User: The target is a co-chaperone DjlA N-terminal domain-containing protein from Gammaproteobacteria.

Target sequence: MWLTSLSPPQRRTLLGLAHNIVVSDGLLDPNEEAMLLSFKREMGLEPDTETDYVELDGVEHVFDTPRSRRVVLVNLIRLSYADGALEIEEECLLRELADVFEVPNAEFALLDNWVKRLLALEREAEAFL

Starting nanobody, numbered sequentially: EVQLVESGGGLVQPGGSLTLSCAASGFPVSKENLAWYRQAPGKKRELVAGIFRGGSTAYMDSVKGRFTISRDNAKNSVYLQMNSLRAEDTAVYYCATGGPWSPQGDHVWGQGTLVTVSS

Modelled complex:
Amino acid sequence: MWLTSLSPPQRRTLLGLAHNIVVSDGLLDPNEEAMLLSFKREMGLEPDTETDYVELDGVEHVFDTPRSRRVVLVNLIRLSYADGALEIEEECLLRELADVFEVPNAEFALLDNWVKRLLALEREAEAFL
Amino acid sequence: EVQLVESGGGLVQPGGSLTLSCAASGFPVSKENLAWYRQAPGKKRELVAGIFRGGSTAYMDSVKGRFTISRDNAKNSVYLQMNSLRAEDTAVYYCATGGPWSPQGDHVWGQGTLVTVSS
């Protein structure tokens, strides 16, 4: 969502952060794979675009605006819920990223709750499509 | 030089409380990510709670609302307050540096402290 607002370097870095989240347990879930493909599509990247591991040190200089940091967090939270539950390993990754972005715990909770509500509405809509 | 020493484990009844301590030496706890892990007999070690340099915390679902991780920079220590203990919380608890972002070979581990939850 809103990934077209990111610059080309920001798009590649987001893909790297997303990759780190989905490989944290060594297995790629089909729902996570589908969401990664949707991120690539929105960002104008090829489906087979390669990515490298991305370290957190310095990502605040890539995402140098409050808006870009929140766009990243919202989409990575969405990705973490792709298999239905936020596991502690994914939460640790997201919380540490939020700290690097200087996003307070209260604001992280607002973003997390917003994503949960969005996903609930999407599931409700699928019941009548 | 970097060392972590856990303490505070013991035998406790279901519904009881226990506080685990992790004393760090060789580095300031304020500048590192620290976490509690646990390993029950015959099971893989699992991440229980983490505390990060910026003050954020994270918990596994089964302990949310019951366990609290905290840091005391003056004592260079990290704590795990465990309330409403259950039999399934029985495990050896380990304090470790790093978190899921850190390469697996870079974690420093303590020797562990045993928590037994039993009638």
């Amino acid at each position: 969502m809103w990934l077209t607002s990111l610059s080309p370097p920001q798009r590649r870095t987001l893909l790297g952060l997303a990759h780190n989240i989905v490989v944290s347990d060594g297995l790629l879930d089909p729902n996570e794979e589908a969401m990664l493909l949707s991120f690539k599509r929105e960002m104008g990247l090829e489906p087979d675009t390669e990515t490298d591991y991305v370290e957190l040190d310095g990502v605040e200089h890539v995402f140098d605006t409050p808006r870009s940091r929140r766009v990243v967090l919202v989409n990575l939270i969405r990705l973490s819920y792709a298999d239905g539950a936020l596991e502690i390993e994914e939460e640790c990754l997201l919380r540490e990223l939020a700290d690097v972005f200087e996003v307070p715990n209260a604001e992280f909770a607002l973003l997390d709750n917003w994503v949960k509500r969005l996903l609930a509405l999407e599931r409700e809509a699928e019941a009548f499509l | 030089e970097v060392q972590l020493v856990e303490s505070g484990g013991g035998l406790v009844q279901p519904g009881g409380s226990l506080t685990l301590s992790c004393a760090a030496s060789g580095f300031p706890v304020s500048k590192e990510n620290l976490a509690w892990y646990r390993q029950a007999p015959g099971k893989k070690r699992e991440l229980v709670a983490g505390i990060f340099r910026g003050g954020s915390t994270a918990y596994m679902d089964s302990v949310k609302g019951r366990f609290t991780i905290s840091r005391d920079n003056a004592k260079n220590s990290v704590y795990l307050q465990m309330n409403s203990l259950r039999a399934e919380d029985t495990a050896v608890y380990y304090c470790a540096t790093g978190g899921p972002w850190s390469p697996q070979g870079d974690h420093v581990w303590g020797q562990g402290t045993l928590v037994t939850v039993s009638s």

Reply: All structures and outcomes here come from computation rather than experiment.

User: What does F to Y at position 52 of the binder's CDR2 do?

Reply: Predicted affinity decreases. F52 rests against the target's helical residues C92, R95 and E96, whereas the tyrosine variant cannot be placed reliably. The added hydroxyl may lack room or a partner.

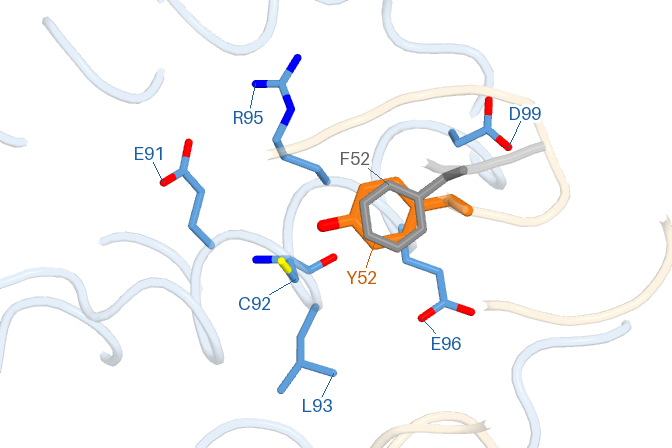
F to Y at position 52, with the old side chain gray, the new one orange and target residues, including C92, R95 and E96, blue. Each close-up shows one of several predicted models, with close polar atoms joined by dashes; the discussion ignores those that don't recur across predictions.

User: What about S to Q at position 56 and Y to V at position 59, also in CDR2?

Reply: The pair is predicted to be harmful. S56 contacts target R95 and hydrogen-bonds to D99 and N105, while binder Y59 grazes target I88 and E91. The variant's placement is uncertain. Glutamine may be too long for serine's bonds, but either substitution could be responsible.

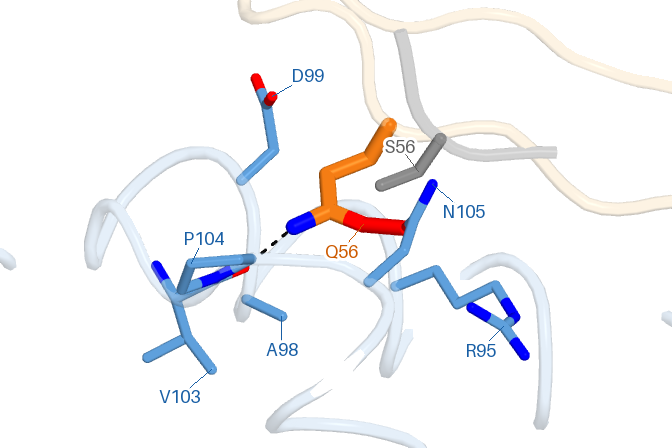
S to Q at position 56, with target R95, D99 and N105.

User: And T to R at position 57 with Y to I at position 59?

Reply: Predicted affinity drops. The backbone of binder T57 hydrogen-bonds to target R95, and no dependable arrangement emerges after the change. Arginine might be repelled by R95, though its effect cannot be separated from the isoleucine's.

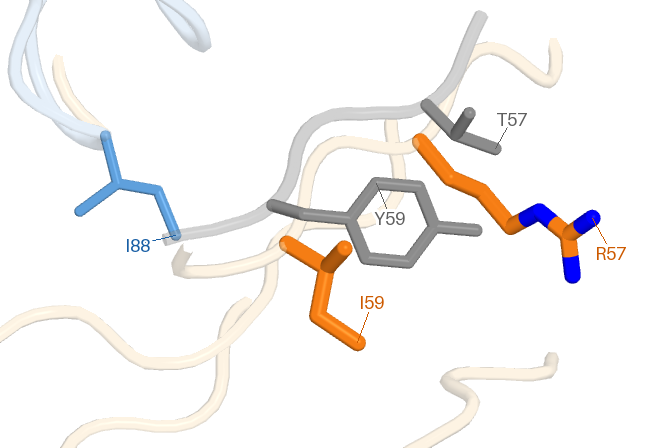
T to R at position 57 and Y to I at position 59, with target I88.

User: How about S to N at position 56, T to D at position 57 and W to Y at position 101?

Reply: Together they are predicted to be harmful. W101 in CDR3 nestles among target L17, N20, Y53, L56, L93 and E96, with hydrogen bonds to Y53 and the L93 backbone. The new contacts are unclear. Tyrosine may fill that space less well, but the CDR2 bonding positions change too.

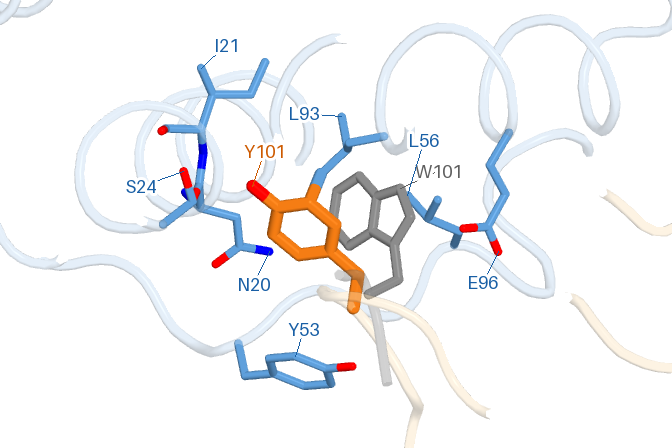
W to Y at position 101, with target N20, Y53, L56, L93 and E96.

User: What happens with Y to P at position 59 and W to P at position 101?

Reply: Predicted affinity decreases, so the starting design remains the baseline. No trustworthy complex is obtained. Proline lacks both tryptophan's broad ring and a backbone NH, and at position 59 it could also distort the strand.

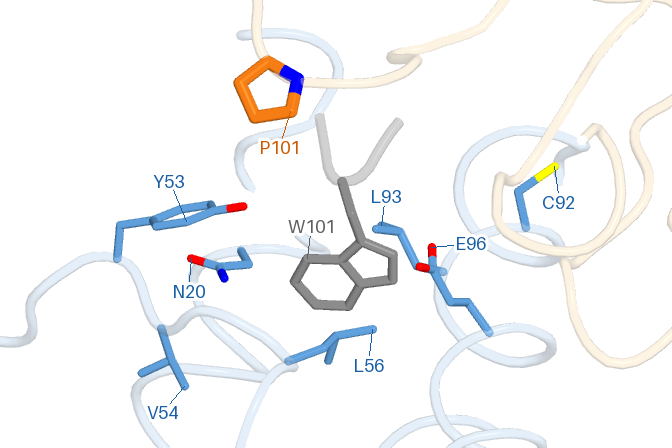
W to P at position 101, overlaid on the earlier design's pose, with target N20, Y53 and L93.

User: And R to K at position 53 in CDR2 with P to L at position 100 in CDR3?

Reply: This trial is predicted to be helpful, and both substitutions enter the baseline. Binder position 53 trades faint contact with target D57 and E96 for faint contact with D99. Binder P100 sits against target E89, C92 and L93, whereas L100 only brushes L93 and E96.

Binder W101 gains a hydrogen bond to the target's V54 backbone, and binder P103 meets target Y53. Losses include the salt bridge from binder K64 to target E91. Removing proline may let CDR3 settle differently, but these mixed changes do not clearly explain the gain.

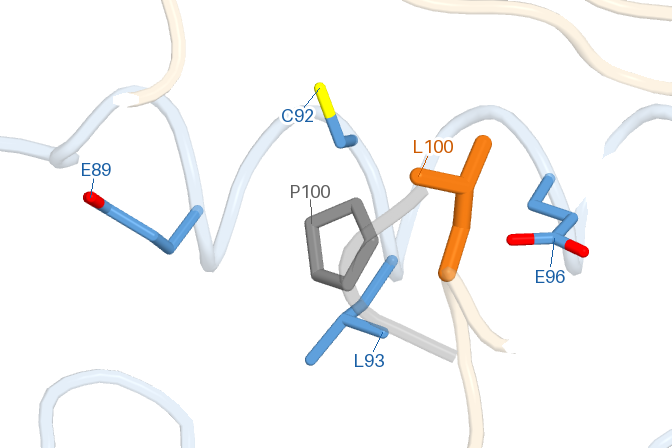
P to L at position 100, with target E89, C92, L93 and E96.

User: What about T to R at position 57 with A to G at position 58?

Reply: Predicted affinity falls sharply. In the baseline, binder A58 leans on target E91, and T57 skims target E91 and R95. The variant has no reliable placement. Glycine removes a contacting methyl group and may loosen the strand, while arginine may oppose R95.

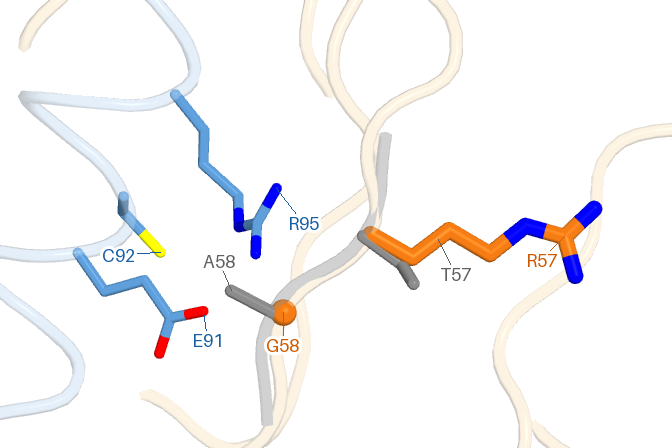
A to G at position 58 and T to R at position 57, overlaid on the earlier design's pose, with target E91, C92 and R95.

User: How do F to K at position 52 and L to N at position 100 fare?

Reply: They are predicted to be very harmful. The binder gives up its ring against target C92, R95 and E96 and its leucine near L93, and the resulting geometry is uncertain. Polar replacements probably cover this helix face poorly.

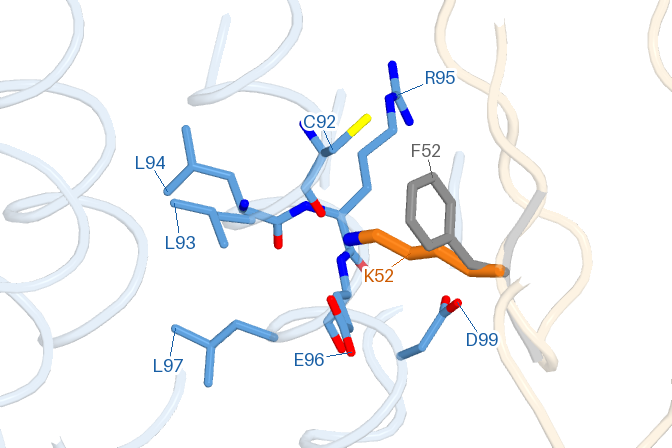
F to K at position 52, overlaid on the earlier design's pose, with target C92, R95 and E96.

User: And S to K at position 102 in CDR3?

Reply: Predicted affinity increases greatly, and K102 joins the baseline. Neither serine nor lysine touches the target consistently. However, binder L100 now fits against target E89, C92 and L93, while W101's bond to target V54 and P103's contact with target Y53 disappear. The benefit may be indirect, through loop shape or attraction to an acidic target.

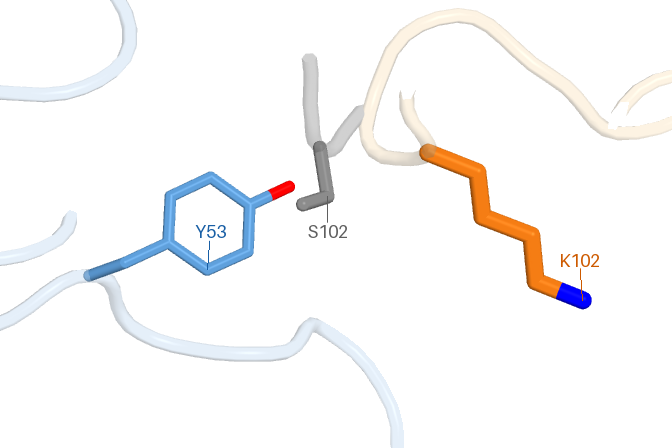
S to K at position 102, with target Y53.

User: What about E to Y at position 32 in CDR1 and G to D at position 99 in CDR3?

Reply: The combination is predicted to be strongly harmful. Position 32 makes no lasting contact either way. Binder G99 lies at the edge of target E96, so aspartate brings like charges together, a plausible penalty. Binder N33 and F52 also lose contact with E96, and a new salt bridge from K102 to target E55 does not compensate.

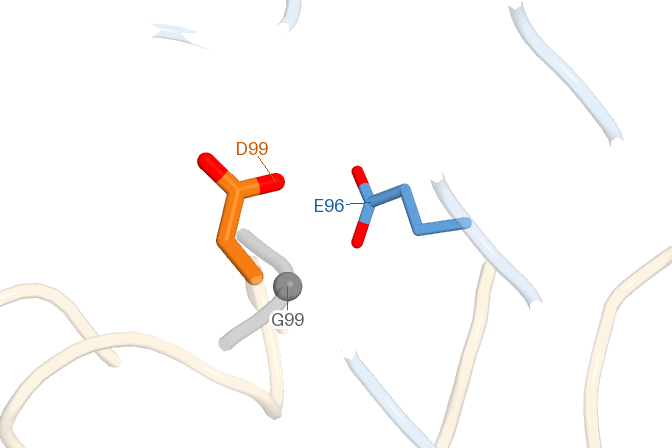
G to D at position 99, with target E96.

User: What does G to L at position 98 in CDR3 do?

Reply: It is predicted to be harmless, with no clear gain, so the baseline keeps glycine. Leucine reaches target C92, which glycine does not. Losses elsewhere may offset this, including binder N33 against target E96 and framework L47 against target E89.

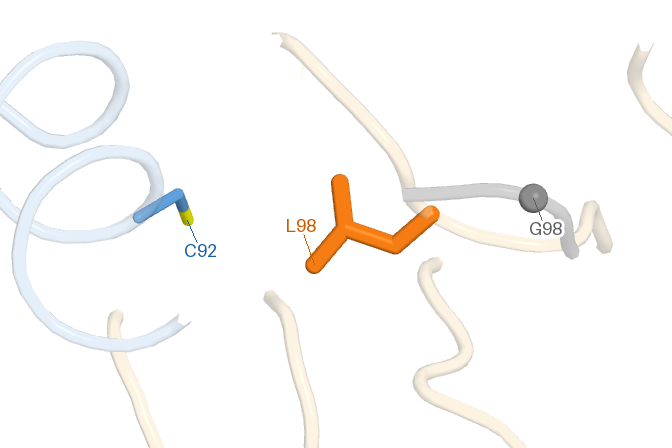
G to L at position 98, with the old binder overlaid on the new pose beside target C92.

User: And N to H at position 33, G to Y at position 55 and A to R at position 58?

Reply: Predicted affinity decreases steeply. H33 in CDR1 keeps contact with target E96 and adds a hydrogen bond to D99, but binder position 55 loses its light touch on target N105. R58 extends alanine's contact with target E91 to C92, yet places its charge near R95. That repulsion may contribute.

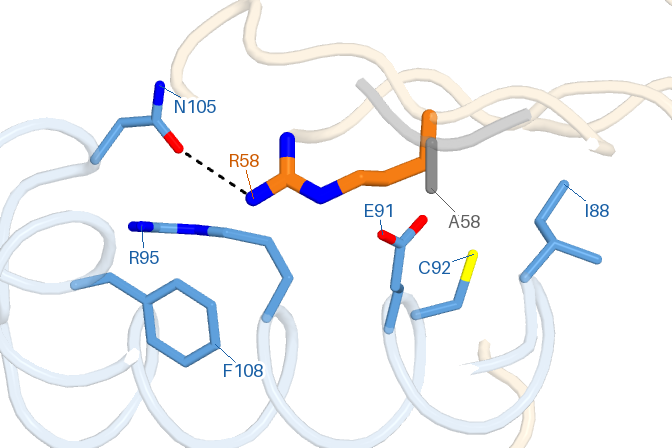
A to R at position 58, with target E91, C92 and R95.

User: How about G to K at position 54, Y to L at position 59 and G to K at position 99?

Reply: These are predicted to be very harmful. Binder K54 replaces glycine's backbone bond to target D99 with a salt bridge, binder K99 pairs with target D57, and position 59 still grazes target I88. Meanwhile, binder L100 loses target E89, and N33 loses target E96. The contacts do not readily explain so large a drop, although the loops may accommodate the long side chains poorly.

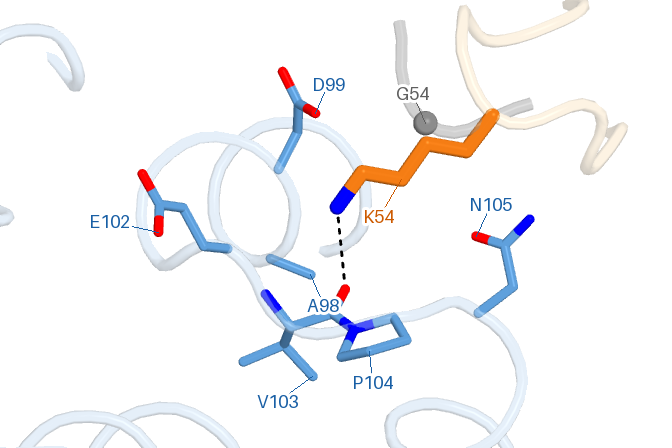
G to K at position 54, with target D99, V103 and N105.

User: What happens with F to W at position 52, A to N at position 58 and W to L at position 101?

Reply: Predicted affinity decreases greatly. All three binder positions contact the target in the baseline, and the variant cannot be positioned with confidence. Leucine probably underfills the site around target L17, I21 and L93 and lacks tryptophan's ring NH, but the other substitutions may share the blame.

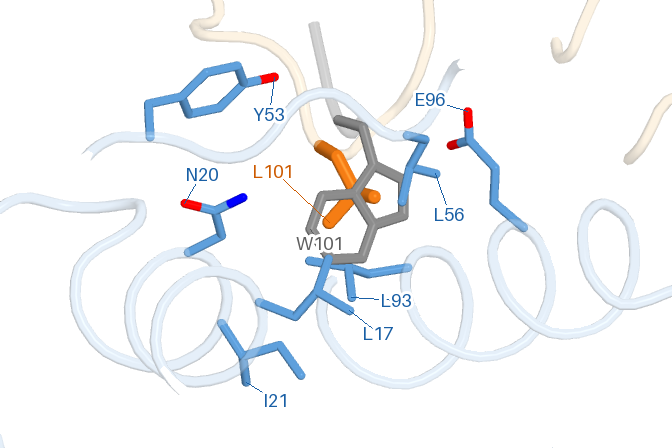
W to L at position 101, with target L17, N20, I21 and L93.

User: And G to D at position 54, G to L at position 98 and H to N at position 107?

Reply: The set is predicted to be helpful and becomes the baseline. D54 gives up glycine's backbone bonds to target D99 and N105, while neighboring K53 forms a salt bridge with D99. Binder L98 and L47 reach target C92, and A58 meets target I88, though N33 and F52 lose target E96. Position 107 in CDR3 has no stable contact before or after. Since L98 alone is neutral, the gain seems to need at least one of its companions.

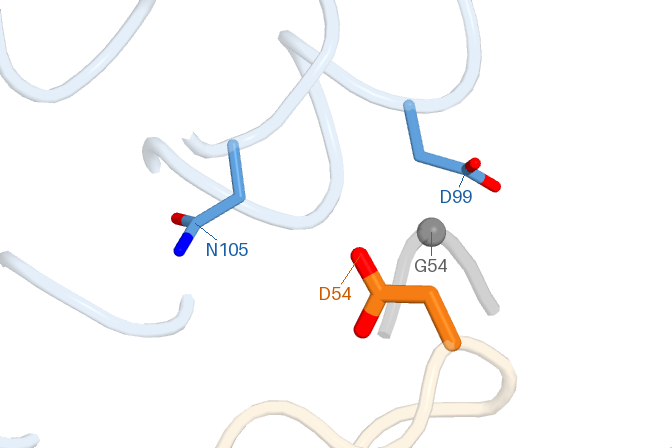
G to D at position 54, with target D99 and N105.

User: Which design is best overall, and what does this target want?

Reply: The latest baseline is best, with a confidently modelled interface and much higher predicted affinity than the start. It carries K53, D54, L98, L100, K102 and N107.

Final sequence: EVQLVESGGGLVQPGGSLTLSCAASGFPVSKENLAWYRQAPGKKRELVAGIFKDGSTAYMDSVKGRFTISRDNAKNSVYLQMNSLRAEDTAVYYCATLGLWKPQGDNVWGQGTLVTVSS

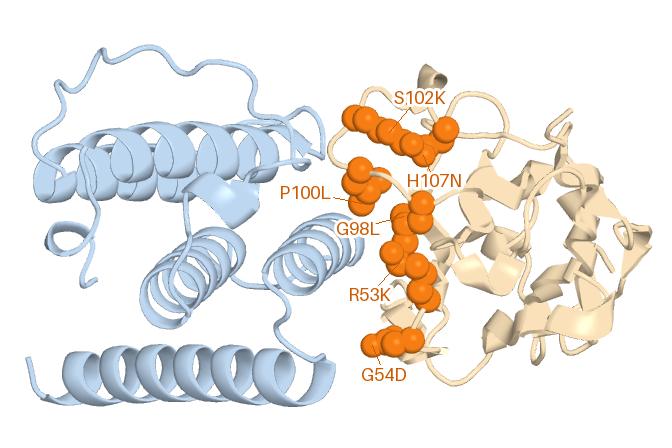
The final complex, with the target pale blue, the binder pale orange and side chains that differ from the start as orange spheres.

The predictions favor nonpolar cover for the target helix from I88 to E96, supplied by binder L47, F52, A58, L98 and L100. Phenylalanine beats tyrosine at position 52. Tryptophan appears to suit position 101, against target L17, I21 and L93, although it is only ever replaced alongside other residues.

At the polar edge, the favored design pairs binder K53 with target D99 and hydrogen-bonds S56 and the T57 backbone to target R95. Lysine at binder position 102 gives the clearest isolated predicted gain, despite lacking a steady contact.

The predictions disfavor combinations that shrink W101, make positions 52 and 100 polar, or put negative charge beside target E96 or positive charge beside target R95. Extra salt bridges alone do not guarantee higher predicted affinity.